Mutations in a nanobody against a DUF2283 domain-containing protein

The target is a DUF2283 domain-containing protein from a Verrucomicrobiota bacterium, and the binder is a nanobody, a single antibody domain that meets its target mainly through three loops, CDR1, CDR2 and CDR3. Residues are numbered sequentially along each chain as shown.

Target sequence: MSSVKHMLFVRSSKPPIVEIDSESGGVYVRFSDKAVAKTIERQSDGPIITVDVDRQGEVVGIEGLCFTEFSLSQILRQASVRADRVDLSKARFRTAASAHAAAVA

Starting nanobody sequence: QVQLQESGGGLVQAGGSLRLSCAASGSTFSIKIMGWYRQAPGKQRELVAVIAGSLTYYADSVKGRFTISRDNAKNTVYLQMDSLRPEDTAVYYCNAGPNATDPGAYWGQGTQVTVSS

The two are predicted to dock like this:
């Protein structure tokens, strides 16, 4: 009948890799290389937000679409994800624009 | 290999309605995201609406007037356009892809929408 958002957790302290496509406002914040077992949708009036989790329910990554601007703290908050052991200042940012050169090379 | 086929464009008076359809065929198992973009003459292509699972996004200029929906069994996305305005005149393109940051996304050939005053 109604759904209650569950807080999800990043268990690792490894800094995330953040891929950005500025044209679509697309963002992927990757915390883990583990296989995605399930994708959880987060309702929002603005950007589209989903959370990928592994078989243990631990966060693999957060996907966002249609952001006009963002911070990692905002993305974590909107996704209801806790990453308390991660130093977000050490996140590595990569462009992933349509036809991104790294993806083609 | 995915092919996208748009339909439903045409000429309509301001205040009128149109329903666009876009059917995906081929190797459609990887399509997670579908959407609509538009391009008016002399302007850059702009995002209109996106659907991913049950989640939707609309550009501010179309909120409350346009509705995106999807028939997962047919891999078909729809754009219901109500309260049309002359500034909605554009070629409308269907787009589909596996995720927001994948440059391999697929595009249709476009369908013209013309809104007369």
């Amino acid at each position: 009948m109604s759904s209650v958002k569950h807080m999800l957790f990043v268990r690792s302290s490894k800094p995330p890799i953040v891929e950005i496509d500025s044209e679509s406002g697309g963002v992927y914040v990757r915390f883990s290389d583990k296989a995605v077992a399930k994708t959880i949708e987060r309702q929002s009036d603005g950007p589209i937000i989903t959370v990928d989790v592994d078989r243990q329910g631990e966060v693999v990554g957060i996907e966002g679409l249609c952001f006009t601007e963002f911070s990692l703290s905002q993305i974590l908050r909107q996704a209801s994800v806790r990453a308390d052991r991660v130093d977000l200042s050490k996140a590595r940012f990569r462009t992933a624009a349509s036809a991104h050169a790294a993806a083609v090379a | 290999q995915v092919q996208l086929q748009e339909s439903g464009g045409g000429l309509v008076q301001a205040g009128g309605s149109l329903r666009l359809s876009c059917a995906a065929s081929g190797s459609t198992f990887s399509i997670k995201i579908m959407g609509w973009y538009r391009q008016a003459p002399g302007k850059q292509r702009e995002l209109v609406a996106v659907i991913a699972g049950s989640l939707t996004y609309y550009a501010d200029s179309v909120k409350g007037r346009f509705t995106i929906s999807r028939d997962n069994a047919k891999n078909t996305v729809y754009l219901q356009m109500d309260s049309l305005r002359p500034e909605d005149t554009a070629v409308y393109y269907c787009n589909a892809g596996p995720n927001a940051t994948d440059p391999g996304a697929y595009w249709g050939q476009g369908t013209q929408v013309t809104v007369s005053s």

All structures and effects described here are computed by a prediction model, not measured, and real binding may differ.

Trial 1 makes a single mutation in CDR2, A52R, in the starting nanobody. The mutant is predicted to bind far more tightly, so it becomes the template, the design on which the next mutations are made. In the start, Ala52 only grazes the target's Glu41 and Ile48. Arg52 lies against the target's Ile48, Thr50 and Leu65 and forms a salt bridge with its Glu63. The likely reason is that a long, positively charged side chain can reach an acidic residue that alanine cannot. The modelled pose also shifts, and the binder's Val50, Tyr57 and Ala100 gain contacts with the target's Cys66, Gly46 and Glu63 respectively.

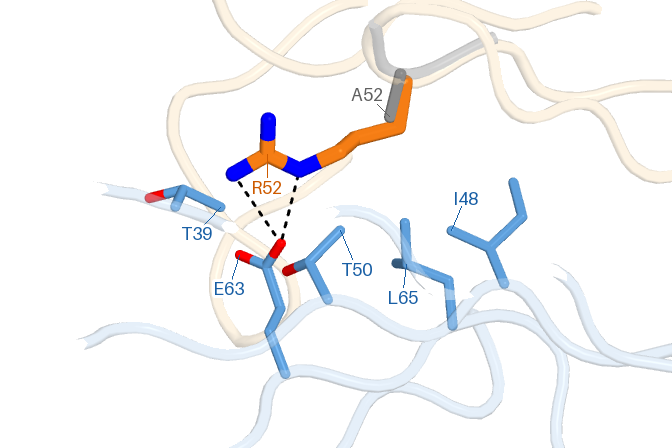
Close-up of A52R, with the old side chain in gray, the new one in orange and the target's Thr39, Ile48, Thr50, Glu63 and Leu65 in blue. In every panel, a dashed line is a polar contact in that particular model; the description keeps to bonds found in a majority of the models.

Trial 2 introduces A105G, near the end of CDR3. This is a poorer predicted binder than the template, which is kept. Neither Ala105 nor Gly105 has a lasting contact with the target, so the effect must be indirect. Elsewhere in the loop, Thr101 leaves the target's Ala96 and Pro103 leaves its Ser24 and Leu65. New hydrogen bonds, from the backbone of Ala100 to the target's Ser24 and from Thr101 to its Glu19, do not make up for this in the prediction. Glycine is more flexible than alanine, which may leave the loop less well held.

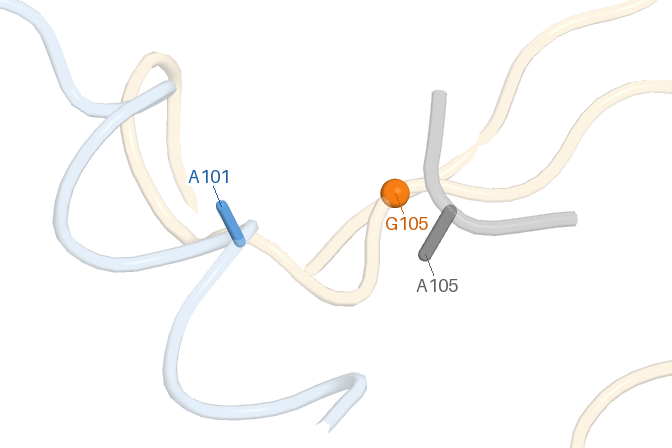
Close-up of A105G, with the target's Ala101 drawn.

Trial 3 combines two CDR3 mutations, T101D and G104A. The pair is predicted to bind far more weakly, and the template is unchanged. Thr101 rests against the target's Glu19 and Ala96, whereas Asp101 places a negative charge close to the negative Glu19. Repulsion between like charges is a probable cause. Position 104 touches nothing on the target before or after the change, but since the two mutations come together, the share of each remains open.

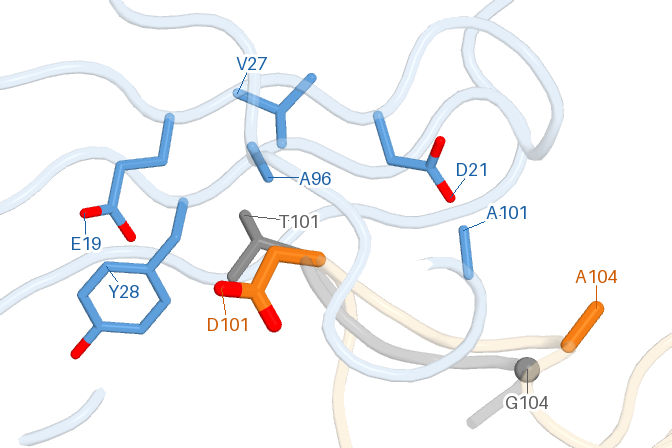
Close-up of T101D and G104A, with the target's Glu19, Asp21, Val27, Tyr28, Ala96 and Ala101 drawn.

Trial 4 changes two neighbours in CDR2, S54V and L55F. The double mutant is a far poorer predicted binder, and the template stands. Ser54 hydrogen-bonds to the target's Glu41 through both its backbone and its side chain, while Leu55 sits against Glu41, Arg42, Gln43 and Ile48. With both residues replaced, the model no longer places the binder with confidence, so there are no new contacts to interpret. Valine cannot offer a side-chain hydrogen bond to Glu41, which may contribute, but the trial does not separate the two mutations.

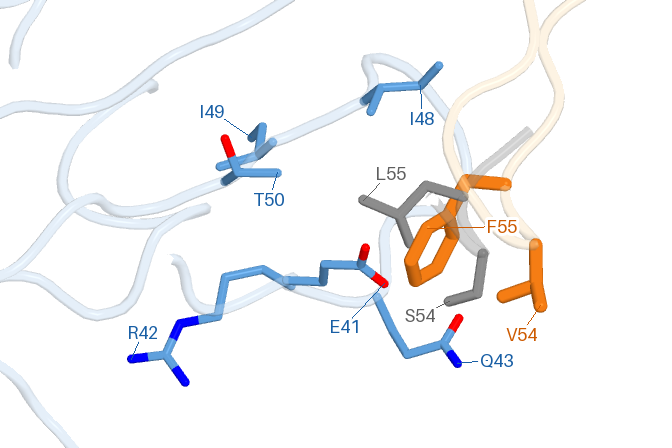
Close-up of S54V and L55F, with the target's Glu41, Arg42, Gln43, Ile48, Ile49 and Thr50 drawn.

Trial 5 pairs S54R in CDR2 with Y106R at the end of CDR3. Together they are predicted to bind more weakly than the template, which remains in place. Arg54 exchanges serine's hydrogen bonds to the target's Glu41 for a salt bridge with the same residue. Position 106 has no lasting contact with either side chain. In CDR3, Thr101 loses the target's Ala96, and Pro103 loses its Ser24 and Leu65. The new salt bridge is evidently not enough to offset these losses in the model, though which mutation causes them is unclear.

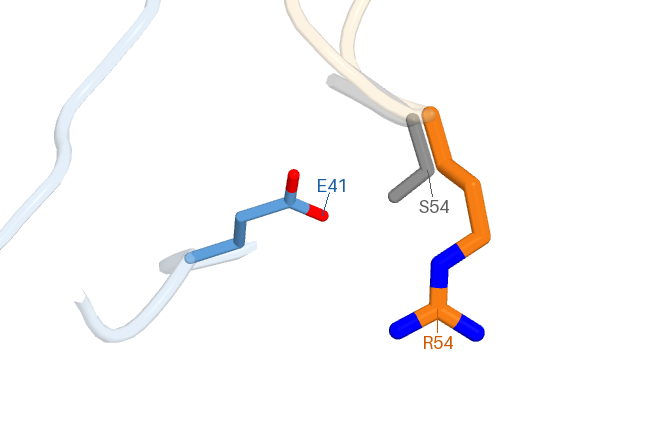
Close-up of S54R, with the target's Glu41 drawn.

Trial 6 returns to CDR3 with T101I and P103A. This pair is predicted to bind more tightly than the template, and both mutations are carried forward. Ile101 keeps the contacts of Thr101 with the target's Glu19 and Ala96 and adds Val27. Ala103, by contrast, only brushes the target's Ser24 and Leu65, where Pro103 was in firm contact. The backbone of Ala100 gains a hydrogen bond to Ser24. The larger, more hydrophobic side chain at 101 plausibly suits a surface that includes Val27 and Ala96, although the contribution of P103A is not isolated.

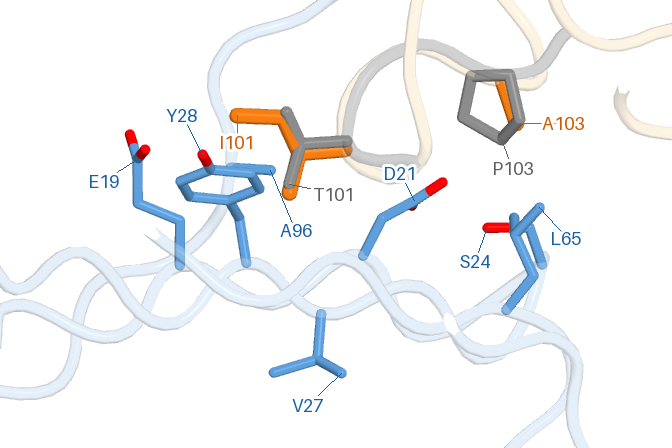
Close-up of T101I and P103A, with the target's Glu19, Asp21, Ser24, Val27, Tyr28, Leu65 and Ala96 drawn.

Trial 7 tests R52I in CDR2 together with D102M in CDR3. The result is a far poorer predicted binder, so the template is retained. Ile52 still lies against the target's Ile48 and Leu65, but it loses Thr50 and the salt bridge with Glu63. An uncharged side chain cannot replace that ionic contact, which probably accounts for part of the drop. Met102 gains a backbone hydrogen bond to the target's Asp21, and the binder's Lys32 pairs with the target's Asp52. Meanwhile Leu47 loses Cys66, and Val50 exchanges Ile48 and Cys66 for Leu65. The separate effect of D102M is unknown.

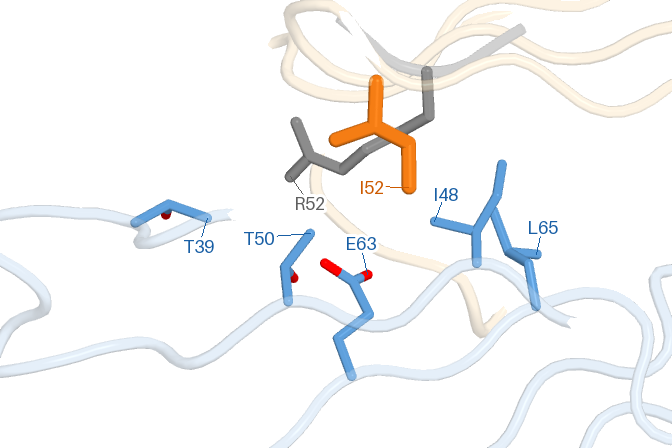
Close-up of R52I, with the target's Thr39, Ile48, Thr50, Glu63 and Leu65 drawn.

Trial 8 makes S54V and L55R in CDR2. The double mutant is predicted to bind far more weakly, and the template does not change. Val54 merely grazes the target's Glu41, to which Ser54 is hydrogen-bonded. Arg55 hydrogen-bonds through its side chain to the backbone of the target's Arg42 and Ser44 and still rests against Gln43 and Ile48, but no longer against Glu41. The losses around Glu41 are a reasonable explanation, without showing which mutation matters more.

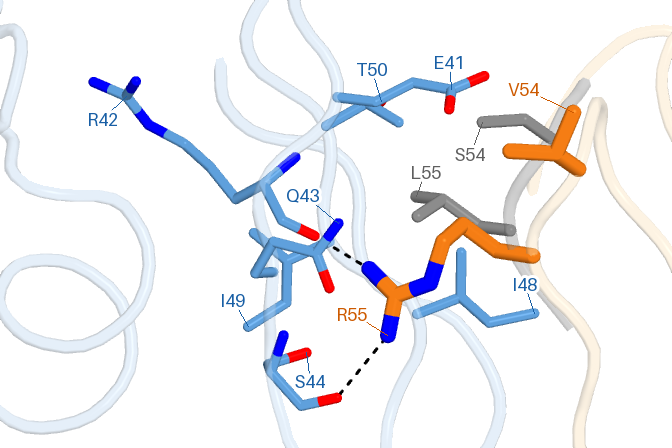
Close-up of S54V and L55R, with the target's Glu41, Arg42, Gln43, Ser44, Ile48, Ile49 and Thr50 drawn.

Trial 9 joins L55E in CDR2 with D102Y in CDR3. It is a far poorer predicted binder than the template, which is kept. Leu55 sits against the target's Glu41, Gln43 and Ile48, while Asp102 has no lasting contact. For the mutant, the model gives no placement reliable enough to read contacts from. A glutamate at 55 would bring a negative charge towards the target's Glu41, a likely source of repulsion, but D102Y may also play a part.

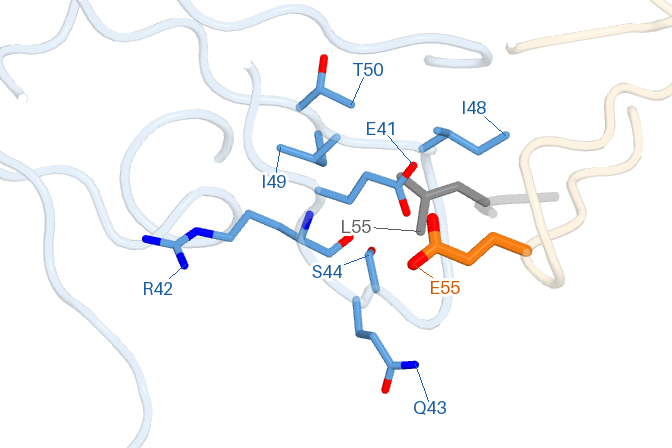
Close-up of L55E, with the target's Glu41, Arg42, Gln43, Ser44, Ile48, Ile49 and Thr50 drawn.

Trial 10 makes L55F alone. On its own it is predicted to bind far more weakly, and the template stays. As in trial 4, the interface is not modelled with confidence, so the contacts that replace those of Leu55 with the target's Glu41, Gln43 and Ile48 cannot be described. The single mutation does show that phenylalanine at 55 is enough for a large predicted loss, even with Ser54 intact. Phenylalanine is hydrophobic like leucine, so its bulk or flat shape may be the problem.

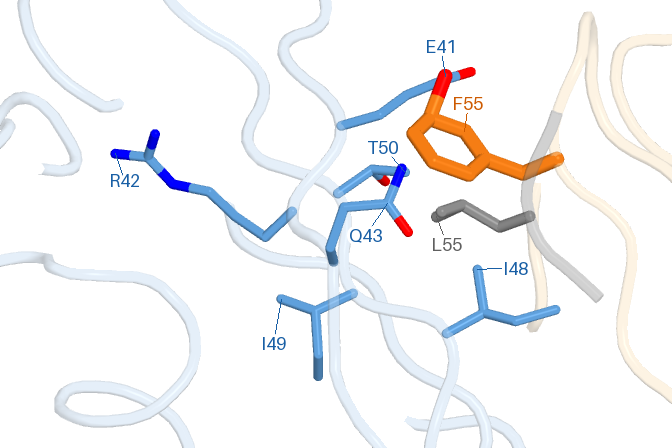
Close-up of L55F, with the target's Glu41, Arg42, Gln43, Ile48, Ile49 and Thr50 drawn.

Trial 11 replaces a neighbouring CDR2 residue, T56V. Predicted binding is essentially unchanged, and the template is not replaced. Thr56 has only a marginal contact with the target's Ile48, and Val56 has the same. The two side chains are similar in size, and the hydroxyl group that valine lacks makes no recorded contact with the target, which fits the neutral outcome.

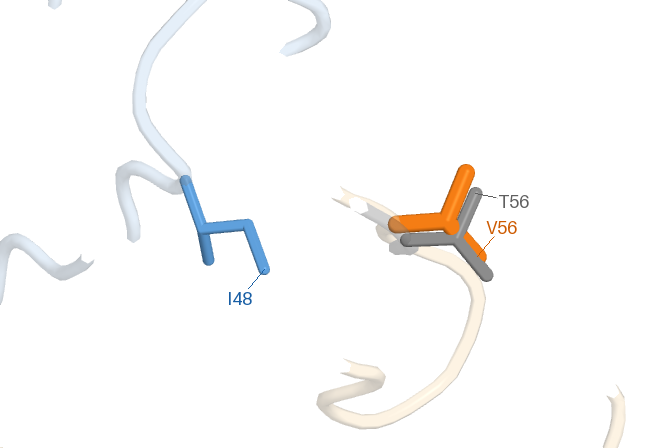
Close-up of T56V, with the target's Ile48 drawn.

Trial 12 combines S30A in CDR1 with G53R in CDR2. The pair is predicted to bind far more weakly, leaving the template as it was. Position 30 has no lasting contact in either form. Gly53 just reaches the target's Glu41, and Arg53 lies against it more fully, yet the neighbouring Arg52 loses its contact with the target's Leu65. A large side chain in place of glycine may disturb its surroundings, but the contacts alone do not explain so large a drop, nor do they divide it between the two mutations.

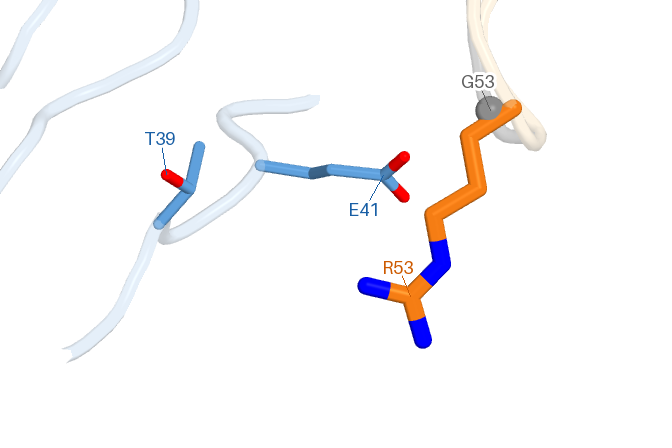
Close-up of G53R, with the target's Thr39 and Glu41 drawn.

Trial 13 examines L55R without any change at Ser54. It is a poorer predicted binder than the template, which is retained, though the loss is smaller than for the S54V and L55R pair in trial 8. Arg55 keeps contact with the target's Glu41 and Ile48 and hydrogen-bonds through its side chain to the backbone of Arg42 and Ser44. It gives up Gln43, however, and the binder's Val50 loses Ile48. The new polar contacts seem not to compensate for the hydrophobic fit of leucine.

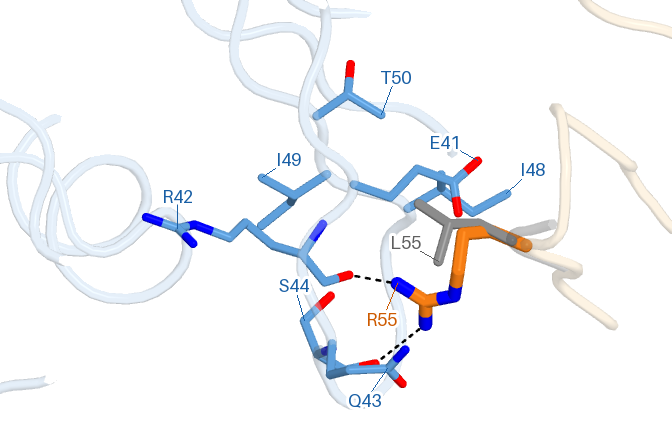
Close-up of L55R, with the target's Glu41, Arg42, Gln43, Ser44, Ile48, Ile49 and Thr50 drawn.

Trial 14 makes I101V and D102H in CDR3. The double mutant is predicted to bind about as tightly as the template, which is therefore kept. Val101 retains the target's Glu19, Val27 and Ala96 and also meets Ile20 and Tyr28. His102 gains a side-chain hydrogen bond to the backbone of the target's Ala97, where Asp102 had no lasting contact. Valine and isoleucine are both branched and hydrophobic, so a similar result at 101 is unsurprising. Why the additional contacts bring no predicted gain is not clear.

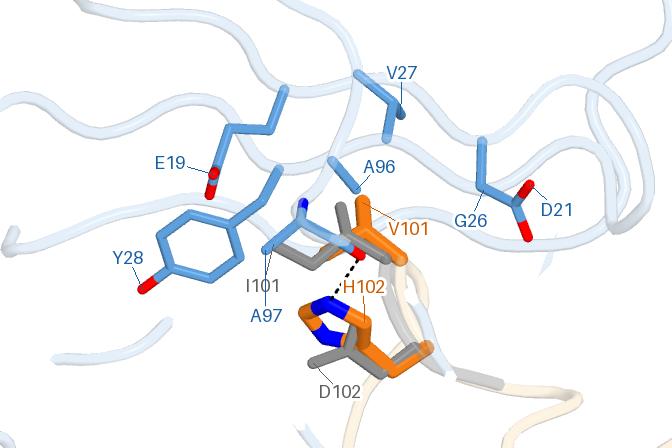
Close-up of I101V and D102H, with the target's Glu19, Asp21, Gly26, Val27, Tyr28, Ala96 and Ala97 drawn.

Trial 15 pairs Y57F in CDR2 with G104L in CDR3. This is a better predicted binder than the template, and both mutations are carried forward. Phe57 keeps the contacts of Tyr57 with the target's Gly46, Ile48 and Cys66. Leu104 settles against the target's Glu23 and Ser24, where Gly104 made no lasting contact, and Ile101 gains Ile20. Arg52 loses Leu65. The surface added by leucine, which glycine has no side chain to provide, is a plausible source of the improvement, but the two mutations are not tested apart.

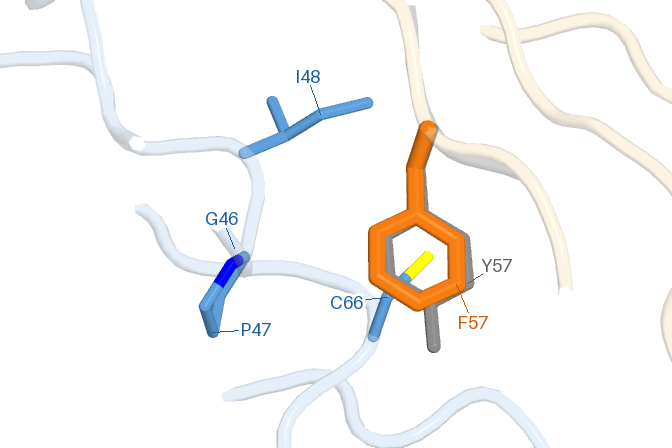
Close-up of Y57F, with the target's Gly46, Pro47, Ile48 and Cys66 drawn.

Trial 16 changes L55K in CDR2 and L104N in CDR3. Predicted binding is weaker, and the template remains. Lys55 keeps the target's Glu41 and Ile48 but loses Gln43. Asn104 replaces leucine's contacts with Glu23 and Ser24 by a hydrogen bond to Glu23. Around them, Val50 loses Ile48 and Ile101 loses Ile20, while Arg52 regains Leu65. Both mutations exchange a hydrophobic side chain for a polar one, which may weaken the packing, though their effects cannot be told apart.

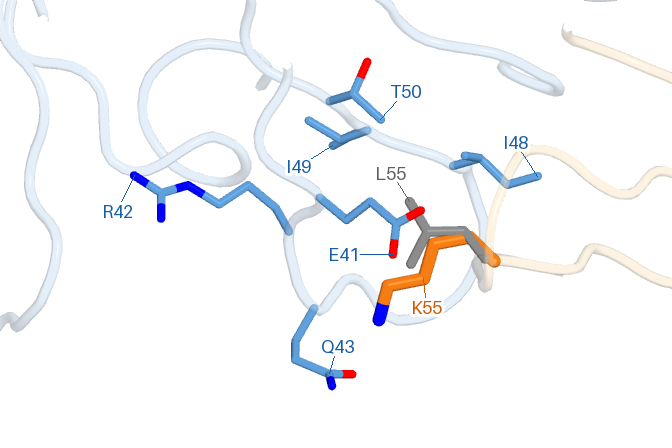
Close-up of L55K, with the target's Glu41, Arg42, Gln43, Ile48, Ile49 and Thr50 drawn.

Trial 17 introduces V50D in CDR2 and L104I in CDR3. The pair is a far poorer predicted binder, and the template stays in place. Val50 lies against the target's Ile48, Leu65 and Cys66, and Leu104 against its Glu23 and Ser24. The mutant yields no dependable placement, so its contacts remain unknown. A charged aspartate is poorly suited to the largely hydrophobic surroundings of Val50, which is a probable cause, but L104I cannot be cleared of a role.

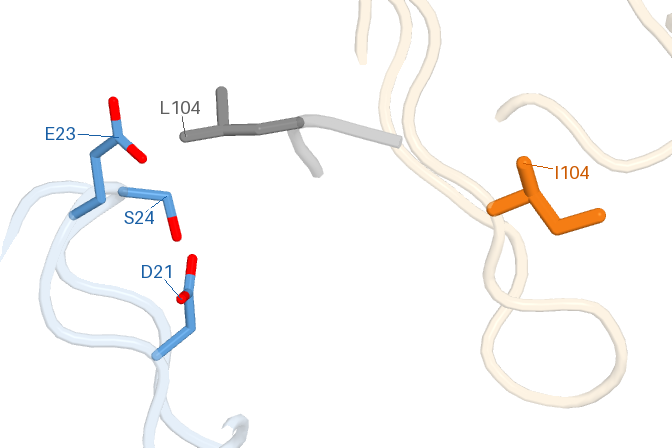
Close-up of L104I, with the variant laid onto the earlier design's pose and the target's Asp21, Glu23 and Ser24 drawn.

Trial 18 makes V50I in CDR2 and I101R in CDR3. Together they are predicted to bind more weakly than the template, which is unchanged. Ile50 keeps the target's Ile48 and Cys66 but loses Leu65. Arg101 forms a salt bridge with the target's Glu19 and still touches Tyr28, yet it loses Ile20 and Val27 and comes close to the target's Arg30, which is also positive. The backbone hydrogen bond from Ala100 to Ser24 disappears too. Repulsion from Arg30 may offset the attraction to Glu19, although V50I could also contribute.

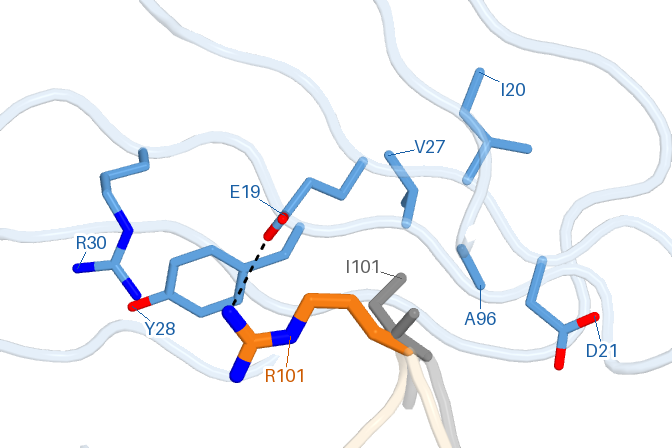
Close-up of I101R, with the target's Glu19, Ile20, Asp21, Val27, Tyr28, Arg30 and Ala96 drawn.

Trial 19 tests I101D alone. It is predicted to bind far more weakly, and the template is kept. Asp101 remains against the target's Glu19, now with like charges close together, and loses Ile20, Val27 and Tyr28. Ala100 gains contact with Gly26 but loses its backbone hydrogen bond to Ser24, and Arg52 regains Leu65. Charge repulsion, along with the lost hydrophobic contacts, is the likely reason. Here aspartate at 101 is sufficient by itself for a large predicted loss, which supports the same reading of trial 3.

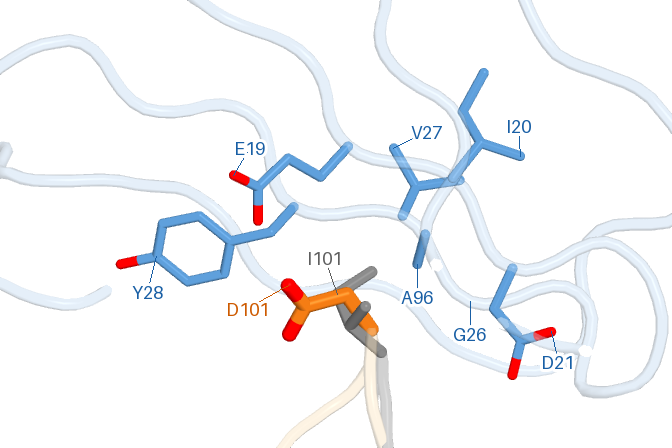
Close-up of I101D, with the target's Glu19, Ile20, Asp21, Gly26, Val27, Tyr28 and Ala96 drawn.

The best design overall is the template set in trial 15, which carries A52R, Y57F, T101I, P103A and G104L. It is predicted to bind far more tightly than the starting nanobody.

Best nanobody sequence: QVQLQESGGGLVQAGGSLRLSCAASGSTFSIKIMGWYRQAPGKQRELVAVIRGSLTFYADSVKGRFTISRDNAKNTVYLQMDSLRPEDTAVYYCNAGPNAIDALAYWGQGTQVTVSS

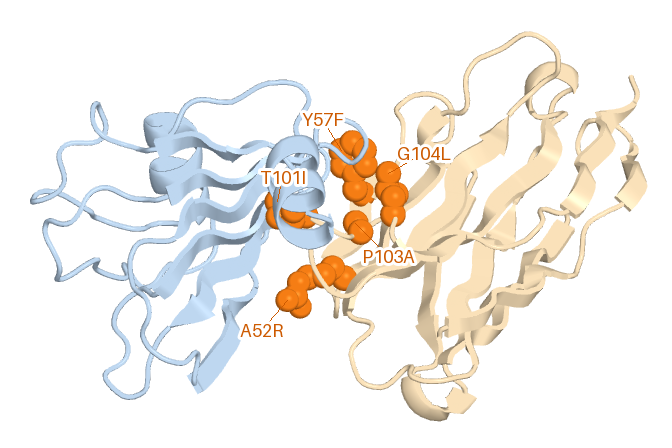
The whole complex of the best design, with the target in pale blue, the binder in pale orange and the side chains that differ from the start shown as orange spheres.

The predictions favor a binder that presents hydrophobic side chains to this target and places charge only where an opposite charge can answer it. In CDR2, position 52 favors arginine, which pairs with the target's Glu63; alanine is much poorer, as is isoleucine, though the latter was tried only alongside D102M. Position 55 favors leucine against Glu41, Gln43 and Ile48. Phenylalanine and arginine are each poorer there on their own, and glutamate and lysine are poorer in combinations. Position 50 appears to need valine beside Ile48, Leu65 and Cys66, and position 54 serine, hydrogen-bonded to Glu41, but their replacements were always tested with other mutations. Position 57 accepts an aromatic residue against Gly46, Ile48 and Cys66, while position 56 tolerates either threonine or valine.

In CDR3, position 101 favors a branched hydrophobic residue, isoleucine or valine, near Glu19, Ile20, Val27 and Tyr28. Aspartate is to be avoided there, and arginine looks unpromising despite its salt bridge. Leucine at 104 is favored against Glu23 and Ser24, with its separate benefit unproven. Ala105 is best left alone even though it does not touch the target. More generally, the predictions advise against negative charge near Glu19 or Glu41, and against assuming that a new polar contact will repay the loss of a well-packed hydrophobic one.